An acidic protein surface poses a chemical problem: its carboxylates are well hydrated, and a binder must compensate for any water it displaces while also fitting the nonpolar groups between them. The target here, a carrier domain-containing protein from Streptomyces, presented such a mixture on a largely helical site. The binder was an antibody Fv, numbered sequentially along each chain.

Target sequence: MDTPQAAHDRDIAWRIGRQVRSLLAVPDALTDDELAWADLFDHGLTSKEALVLVAWLKDEFGVNVQPRVVWGDPYVAALTELVASGGNGR

Starting heavy-chain and light-chain sequences: VH: EVQLVQSGAEVKKPGESLRISCKGSGYTFTSYWIEWVRQMPGKGLEWMGDIRLRVSYTNYSPSFQGHVTISADKSISTAYLQWSSLKASDTAMYYCARVKPPGLPKDLYWGQGTLVTVSS VL: DIVMTQTPLSLPVTPGEPASISCKSSQSLQDYGGNPDLLTWYLQKPGQSPQLLIYWVSKRASGVPDRFSGSGSGTDFTLKISRVEAEDVGVYYCQNRRLYSATFGQGTKLEIK

Folding the sequences together gives this model.
């Protein structure tokens, strides 16, 4: 069901996914659904890329995410939830 | 071969402390989450919380926050569930389970369970 | 936290008949990454640890017979067994799998009458 909130969240997920694909070695064959729950360490996430991603999230969405949060939950789905909630609960 | 081996059954009295364990082998322990699930006698499954072993970060169900402690010793690939003061209502089977992406549980693996009996 | 509510809690079934179990969540289980909703089904056979049946609402786990199917969206989900067999007895649980919340429904005990 595509409520306005659901469409907004899907846009956030797509934008984060696009950034992740440009930053890491994500196979082209990996669908957006599969990427949402892919462990980004399996695709080359390092501390350098985590810092780049955190800075980008602040620039793109205005959300301050600590690098340790990316380490603990290295998933596009987790980052999407943080952005959609405004960084609440982390 | 993947294994999650839980510590043996326990018989305790109210007010006593207890720590039970869940040891993982046959996989990279720190790449997975460990979840704890309670099942009271004749009752359903209750999610208690989890630990994200890569960073030792924990979440608790509100029903268990402040009542149990989830922890781990990564050097021996072991997760723990701990009570500082047991109650009779803590009598239950306790399962640990590993999962890598929590939203996609197809690699889920359950331990055999630890029966804890608390009686006066 | 997300509350999962199953109905019925007890489900006696004649072998060969269909069975249907409802699971409702207090909040949407929609996956932010565009995947199916984060609803999982388990079977716990007597004396055993739970086993995964279905994830992402409708995806059958490895080795699960096609007589098991899942459906639903948002907050309303259903597990169906097209023809119940004796080996299907046990307690069925739905579970939400969203991050920071992995709560179970109360369970539905399926029995052969």

All structures and binding effects described here were computed, and only experiments could confirm them. Each mutant was compared with the template, meaning the best design up to that point.

## Heavy-chain position 54

With p.Arg54Asp, computed binding went down sharply. In CDR-H2, the arginine had formed a salt bridge with target Asp39 and rested against Phe41. The mutant could not be placed reliably, so its contacts were unknown, but exchanging an attractive charge for a repulsive one was a likely cause.

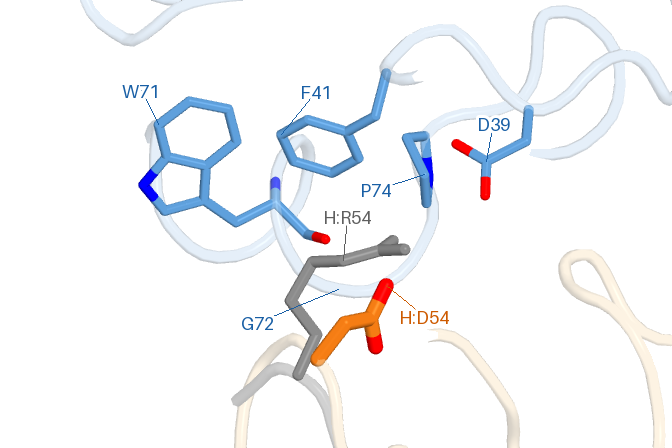
Heavy-chain p.Arg54Asp laid onto the template's pose near target Asp39 and Phe41, with the old side chain gray, the new one orange and target residues blue. Only one of the repeated predictions is pictured each time, with dashes for its possible hydrogen bonds; a bond that most other predictions lack is treated as absent in the text.

## Light-chain position 33

The replacement p.Gly33Pro was predicted to be tolerated, with no clear advantage. This CDR-L1 glycine had only grazed target Ala13, Asp33 and Ala36, whereas proline lay against Ala6 and Asp9. Meanwhile light-chain Asp31 lost its hydrogen bond to target Trp37 and approached the like-charged Glu81, perhaps cancelling any benefit. Glycine stayed.

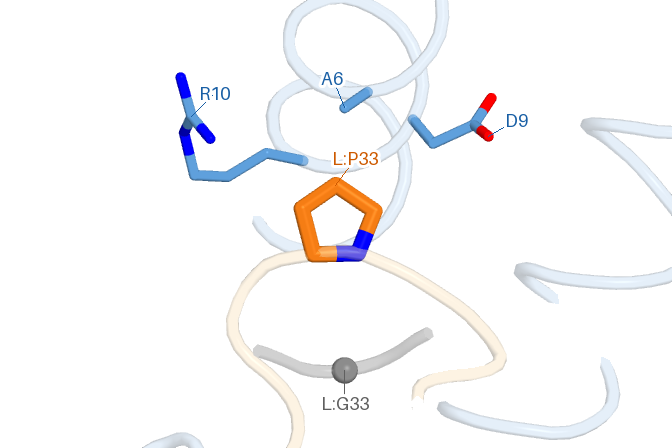
Light-chain p.Gly33Pro near target Ala6, Asp9 and Arg10, with the old binder laid onto the new pose.

## Light-chain position 38

Introducing p.Leu38Trp gave a predicted loss. The CDR-L1 leucine had made marginal contact with target Trp37, and the mutant yielded no dependable pose. There may have been too little room for an indole ring.

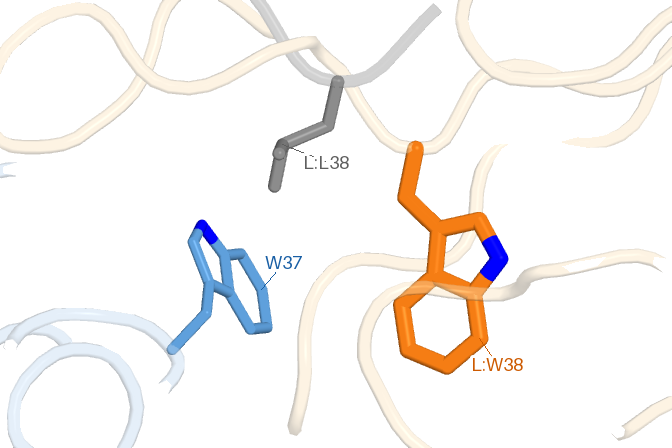
Light-chain p.Leu38Trp beside target Trp37.

## Light-chain position 35

For p.Asn35Tyr, the result was a large predicted gain. Asparagine in CDR-L1 had touched target Asp33 and hydrogen-bonded to its backbone. Tyrosine gave up that bond but spread across Ala13, Asp33, Ala36 and Ala77. Small alanine side chains leave nonpolar surface that a broad ring can cover, which probably contributed.

The surroundings changed too. Light-chain Pro36 reached target Asp33 and light-chain Trp56 reached Asp33 and Glu34, while light-chain Asp31 and Tyr32 lost some contacts. This mutant became the template.

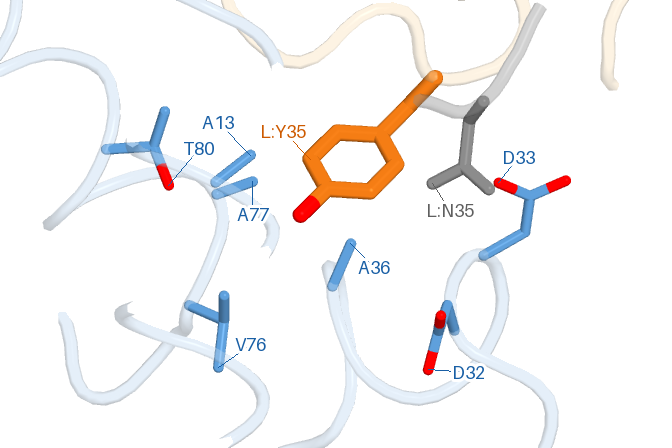
Light-chain p.Asn35Tyr among target Ala13, Asp33, Ala36 and Ala77.

## Light-chain position 32

Computed binding went up with p.Tyr32Val. The CDR-L1 tyrosine had leaned on target Glu81 and Ala84, while valine met Asp9. The contacts offered no clear explanation, although a compact side chain may have fitted more easily between these helices. Valine joined Tyr35 in the template.

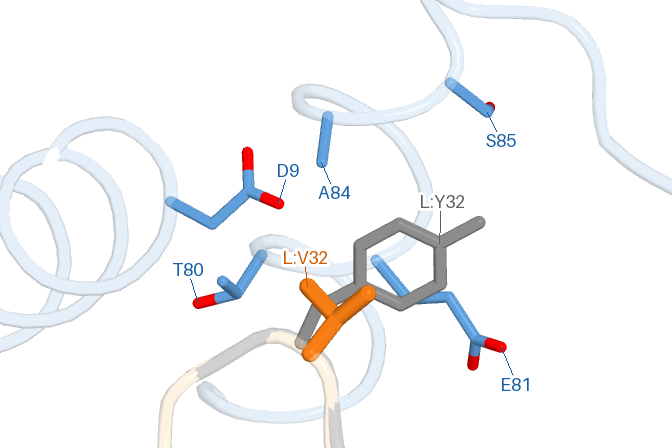
Light-chain p.Tyr32Val with target Asp9, Thr80, Glu81 and Ala84.

## Heavy-chain position 101

In CDR-H3, p.Pro101Ser was predicted to be advantageous. Proline had sat against target Trp37 and Tyr75; serine instead hydrogen-bonded to the backbone of Trp37. Unlike proline, serine can donate hydrogen bonds, and that small, neutral polar contact apparently outweighed the lost packing. The replacement was carried forward.

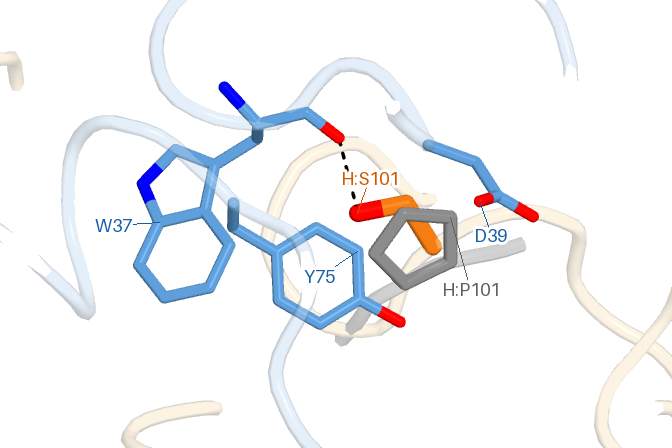
Heavy-chain p.Pro101Ser near target Trp37, Asp39 and Tyr75.

## Heavy-chain position 52

The replacement p.Arg52Ala was predicted to be damaging. This CDR-H2 arginine had made a salt bridge with target Asp73 and a hydrogen bond to the Gly72 backbone, whereas alanine merely touched Gly72. The pose shifted: heavy-chain Trp33 moved from target Tyr75 to Gly72 and Asp73, and heavy-chain Arg54 lost a salt bridge with target Asp42. Arg52 thus seemed to help hold its neighbours in register.

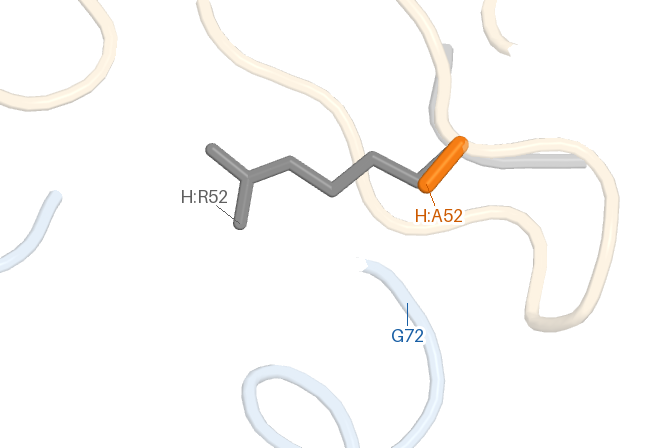
Heavy-chain p.Arg52Ala beside target Gly72, with the old binder laid onto the new pose.

## Heavy-chain position 31

With p.Ser31Thr, computed binding was essentially unchanged. Serine in CDR-H1 had skimmed target Asp39, and threonine skimmed both Asp39 and Asp42. An extra methyl group at the rim evidently mattered little, and serine was retained.

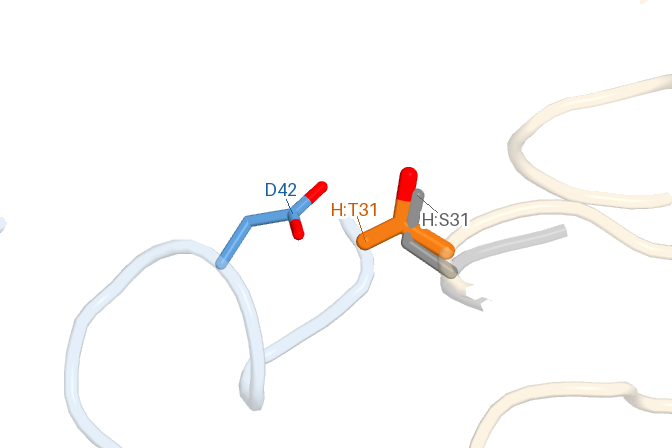
Heavy-chain p.Ser31Thr near target Asp42.

## Heavy-chain position 101 again

A predicted loss followed p.Ser101Asp. The serine's bond to the target Trp37 backbone gave way to contact with Trp37 and Ala38 and a hydrogen bond to the Asp39 backbone. Placing a carboxylate beside acidic Asp39 probably cost more than these contacts returned. Of proline, serine and aspartate, the uncharged hydrogen-bond donor fared best.

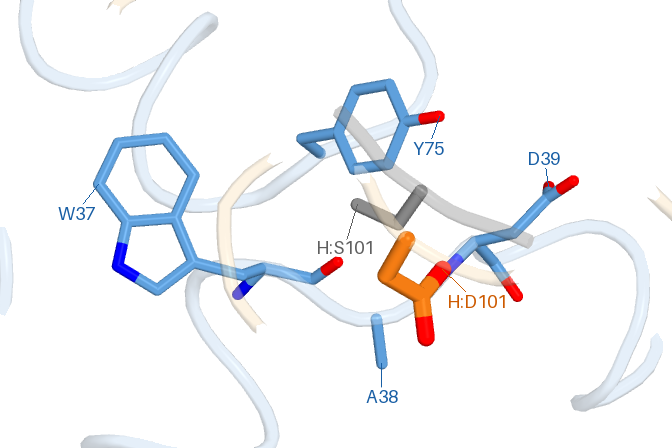
Heavy-chain p.Ser101Asp with target Trp37, Ala38, Asp39 and Tyr75.

## Heavy-chain position 103

Computed binding went down steeply with p.Gly103Asn. The CDR-H3 glycine had scarcely reached target Trp37, while asparagine pressed against it, and further contacts appeared elsewhere. These additions did not explain the loss. The loop may have needed the small size or backbone freedom of glycine.

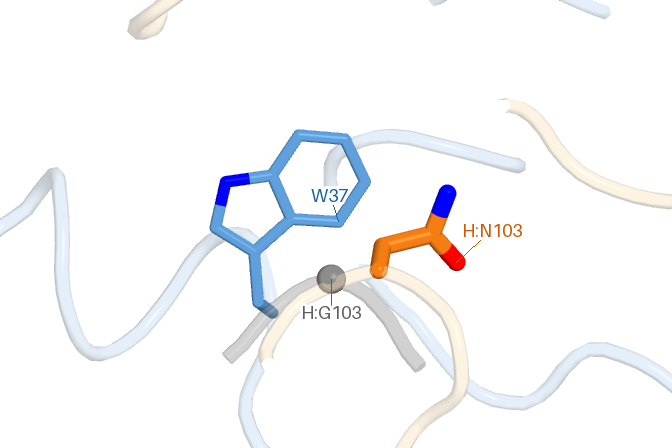
Heavy-chain p.Gly103Asn beside target Trp37.

## Heavy-chain position 102

Also in CDR-H3, p.Pro102Arg was predicted to be damaging. Proline had rested on target Tyr75; arginine lay against Trp37 and formed salt bridges with Asp73 and Glu81. However, heavy-chain Tyr57 lost contact with target Gly72, and light-chain Leu99 with Asp73. Salt bridges carry a desolvation cost, and these may not have repaid the loss of proline's rigidity and packing.

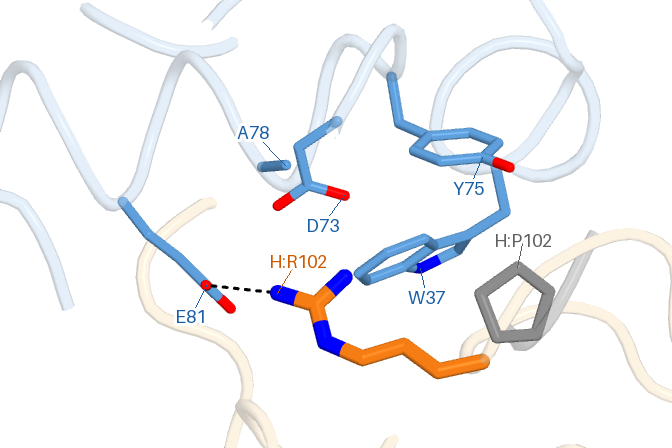
Heavy-chain p.Pro102Arg among target Trp37, Asp73, Tyr75 and Glu81.

## Heavy-chain position 55

The replacement p.Val55Thr was predicted to be tolerated. The CDR-H2 valine had nestled against target Phe41 and Trp71, while the similarly shaped but more polar threonine only brushed Trp71. This hydrophobic contact therefore seemed to contribute little. The template kept valine.

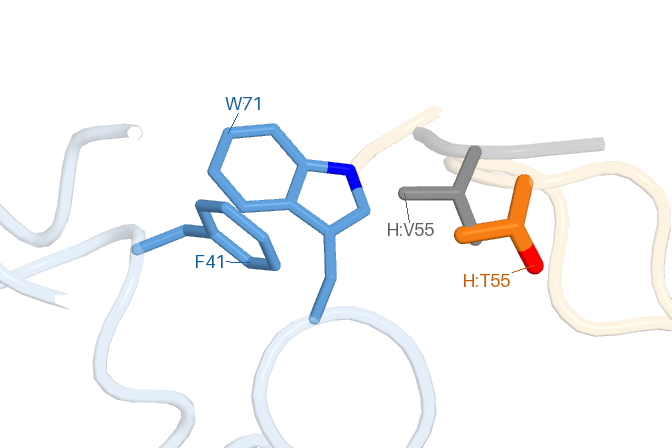
Heavy-chain p.Val55Thr near target Phe41 and Trp71.

## Light-chain position 35 again

With p.Tyr35Ile came a predicted loss. In the current template, tyrosine covered target Ala13, Ala36 and Ala77, but isoleucine reached only Ala36. Taken with the earlier asparagine, this suggested that the ring's reach and breadth mattered, and that hydrophobicity alone was insufficient.

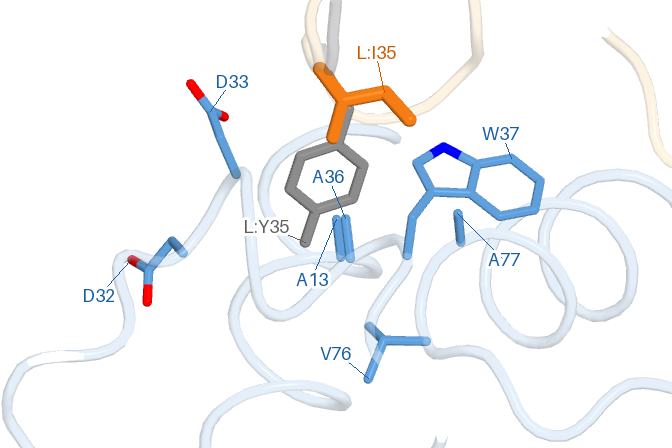
Light-chain p.Tyr35Ile with target Ala13, Ala36 and Ala77.

## Heavy-chain position 52 again

Computed binding held about level with p.Arg52Lys. Lysine preserved both the salt bridge to target Asp73 and the hydrogen bond to the Gly72 backbone, although it came close to the like-charged Arg90. Set beside the alanine mutant, this pointed to a need for a long, positive side chain, which either residue could supply. Arginine remained.

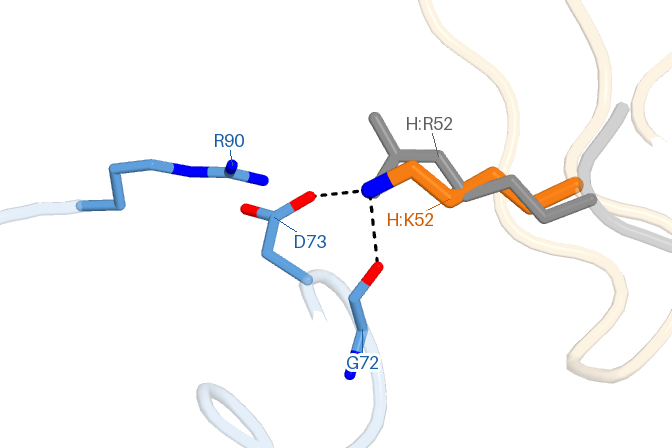
Heavy-chain p.Arg52Lys near target Gly72, Asp73 and Arg90.

## Light-chain position 56

For p.Trp56Asp, computed binding went down. The CDR-L2 tryptophan had lain against target Asp33 and Glu34, and aspartate kept no lasting contact. The replacement removed a broad surface and put negative charge near an acidic patch; either could have been responsible.

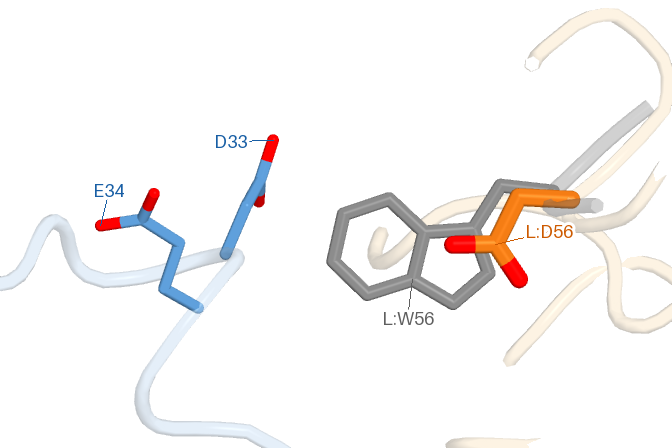
Light-chain p.Trp56Asp near target Asp33 and Glu34.

## Light-chain position 30

In CDR-L1, p.Gln30Val was predicted to be neutral. Neither side chain engaged the target consistently, which was probably why the change in polarity made little difference. Glutamine was kept.

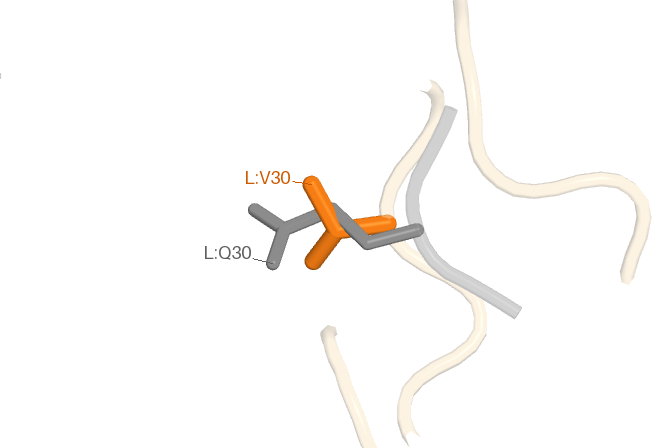
Light-chain p.Gln30Val, with no target residue close enough to be drawn.

## Light-chain position 36

The replacement p.Pro36Asp led to a predicted loss. Proline in CDR-L1 had touched target Asp33, and aspartate brought a like charge close to it. Light-chain Tyr35 lost target Ala13 and Ala77, and light-chain Trp56 lost Glu34, although light-chain Asp31 regained its bond to Trp37. Repulsion, a looser loop or both may have displaced the useful aromatic contacts.

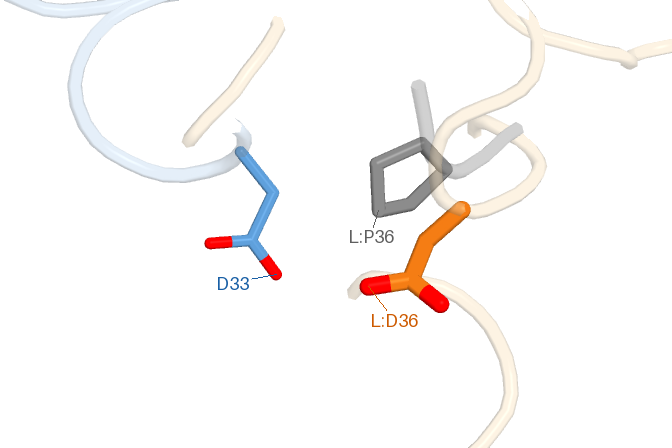
Light-chain p.Pro36Asp beside target Asp33.

## Light-chain position 100

With p.Tyr100Asn, there was no appreciable change in computed binding. The CDR-L3 tyrosine had hydrogen-bonded to target Asp73, whereas asparagine made no persistent contact. That bond appeared dispensable, perhaps because water could take its place. Tyrosine stayed.

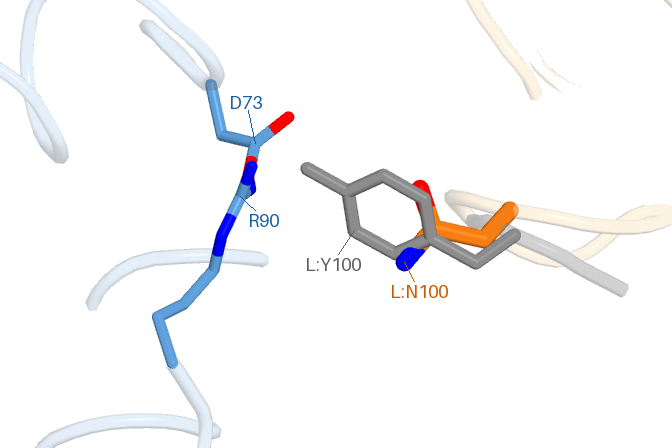
Light-chain p.Tyr100Asn near target Asp73 and Arg90.

## The resulting design

The best design combined heavy-chain p.Pro101Ser with light-chain p.Tyr32Val/p.Asn35Tyr. Its predicted binding was far better than that of the starting antibody, and its interface was modelled with confidence.

Final sequences: VH: EVQLVQSGAEVKKPGESLRISCKGSGYTFTSYWIEWVRQMPGKGLEWMGDIRLRVSYTNYSPSFQGHVTISADKSISTAYLQWSSLKASDTAMYYCARVKSPGLPKDLYWGQGTLVTVSS VL: DIVMTQTPLSLPVTPGEPASISCKSSQSLQDVGGYPDLLTWYLQKPGQSPQLLIYWVSKRASGVPDRFSGSGSGTDFTLKISRVEAEDVGVYYCQNRRLYSATFGQGTKLEIK

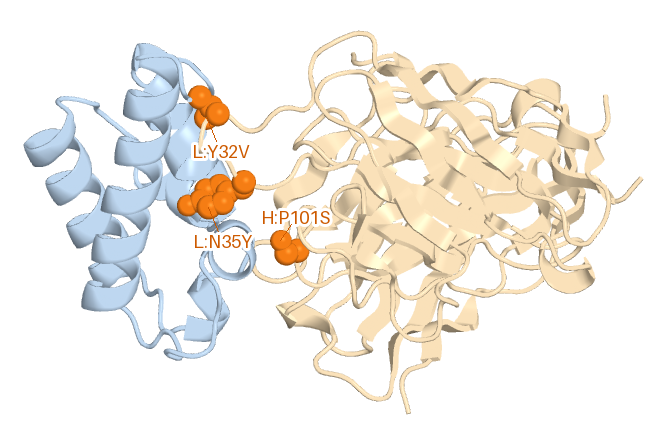
The whole final complex, with the target pale blue, the binder pale orange and side chains that differ from the start as orange spheres.

## What the predictions favored

On the heavy chain, the predictions favored positive side chains facing specific carboxylates: arginine or lysine at 52 for target Asp73, and arginine at 54 for Asp39 and Asp42. Heavy-chain Lys100 and Lys106 and light-chain Arg98 formed salt bridges with target Asp42, Glu34 and Glu81, respectively, but were never varied. Around target Trp37 and Tyr75, CDR-H3 did best with a small neutral donor at 101, proline at 102 and glycine at 103.

On the light chain, the predictions favored shape: tyrosine at 35 over the target's alanine patch, proline at 36 and tryptophan at 56 against Asp33 and Glu34, and leucine at 38 beside Trp37. Compact valine suited position 32, contacting target Asp9, Thr80, Glu81 and Ala84 in the final model. Heavy-chain positions 31 and 55 and light-chain positions 30, 33 and 100 tolerated the replacements tried.

The clearest thing to avoid was new negative charge, since every aspartate introduced lowered computed binding. Larger side chains around target Trp37 were also disfavored, even when they brought extra contacts or salt bridges.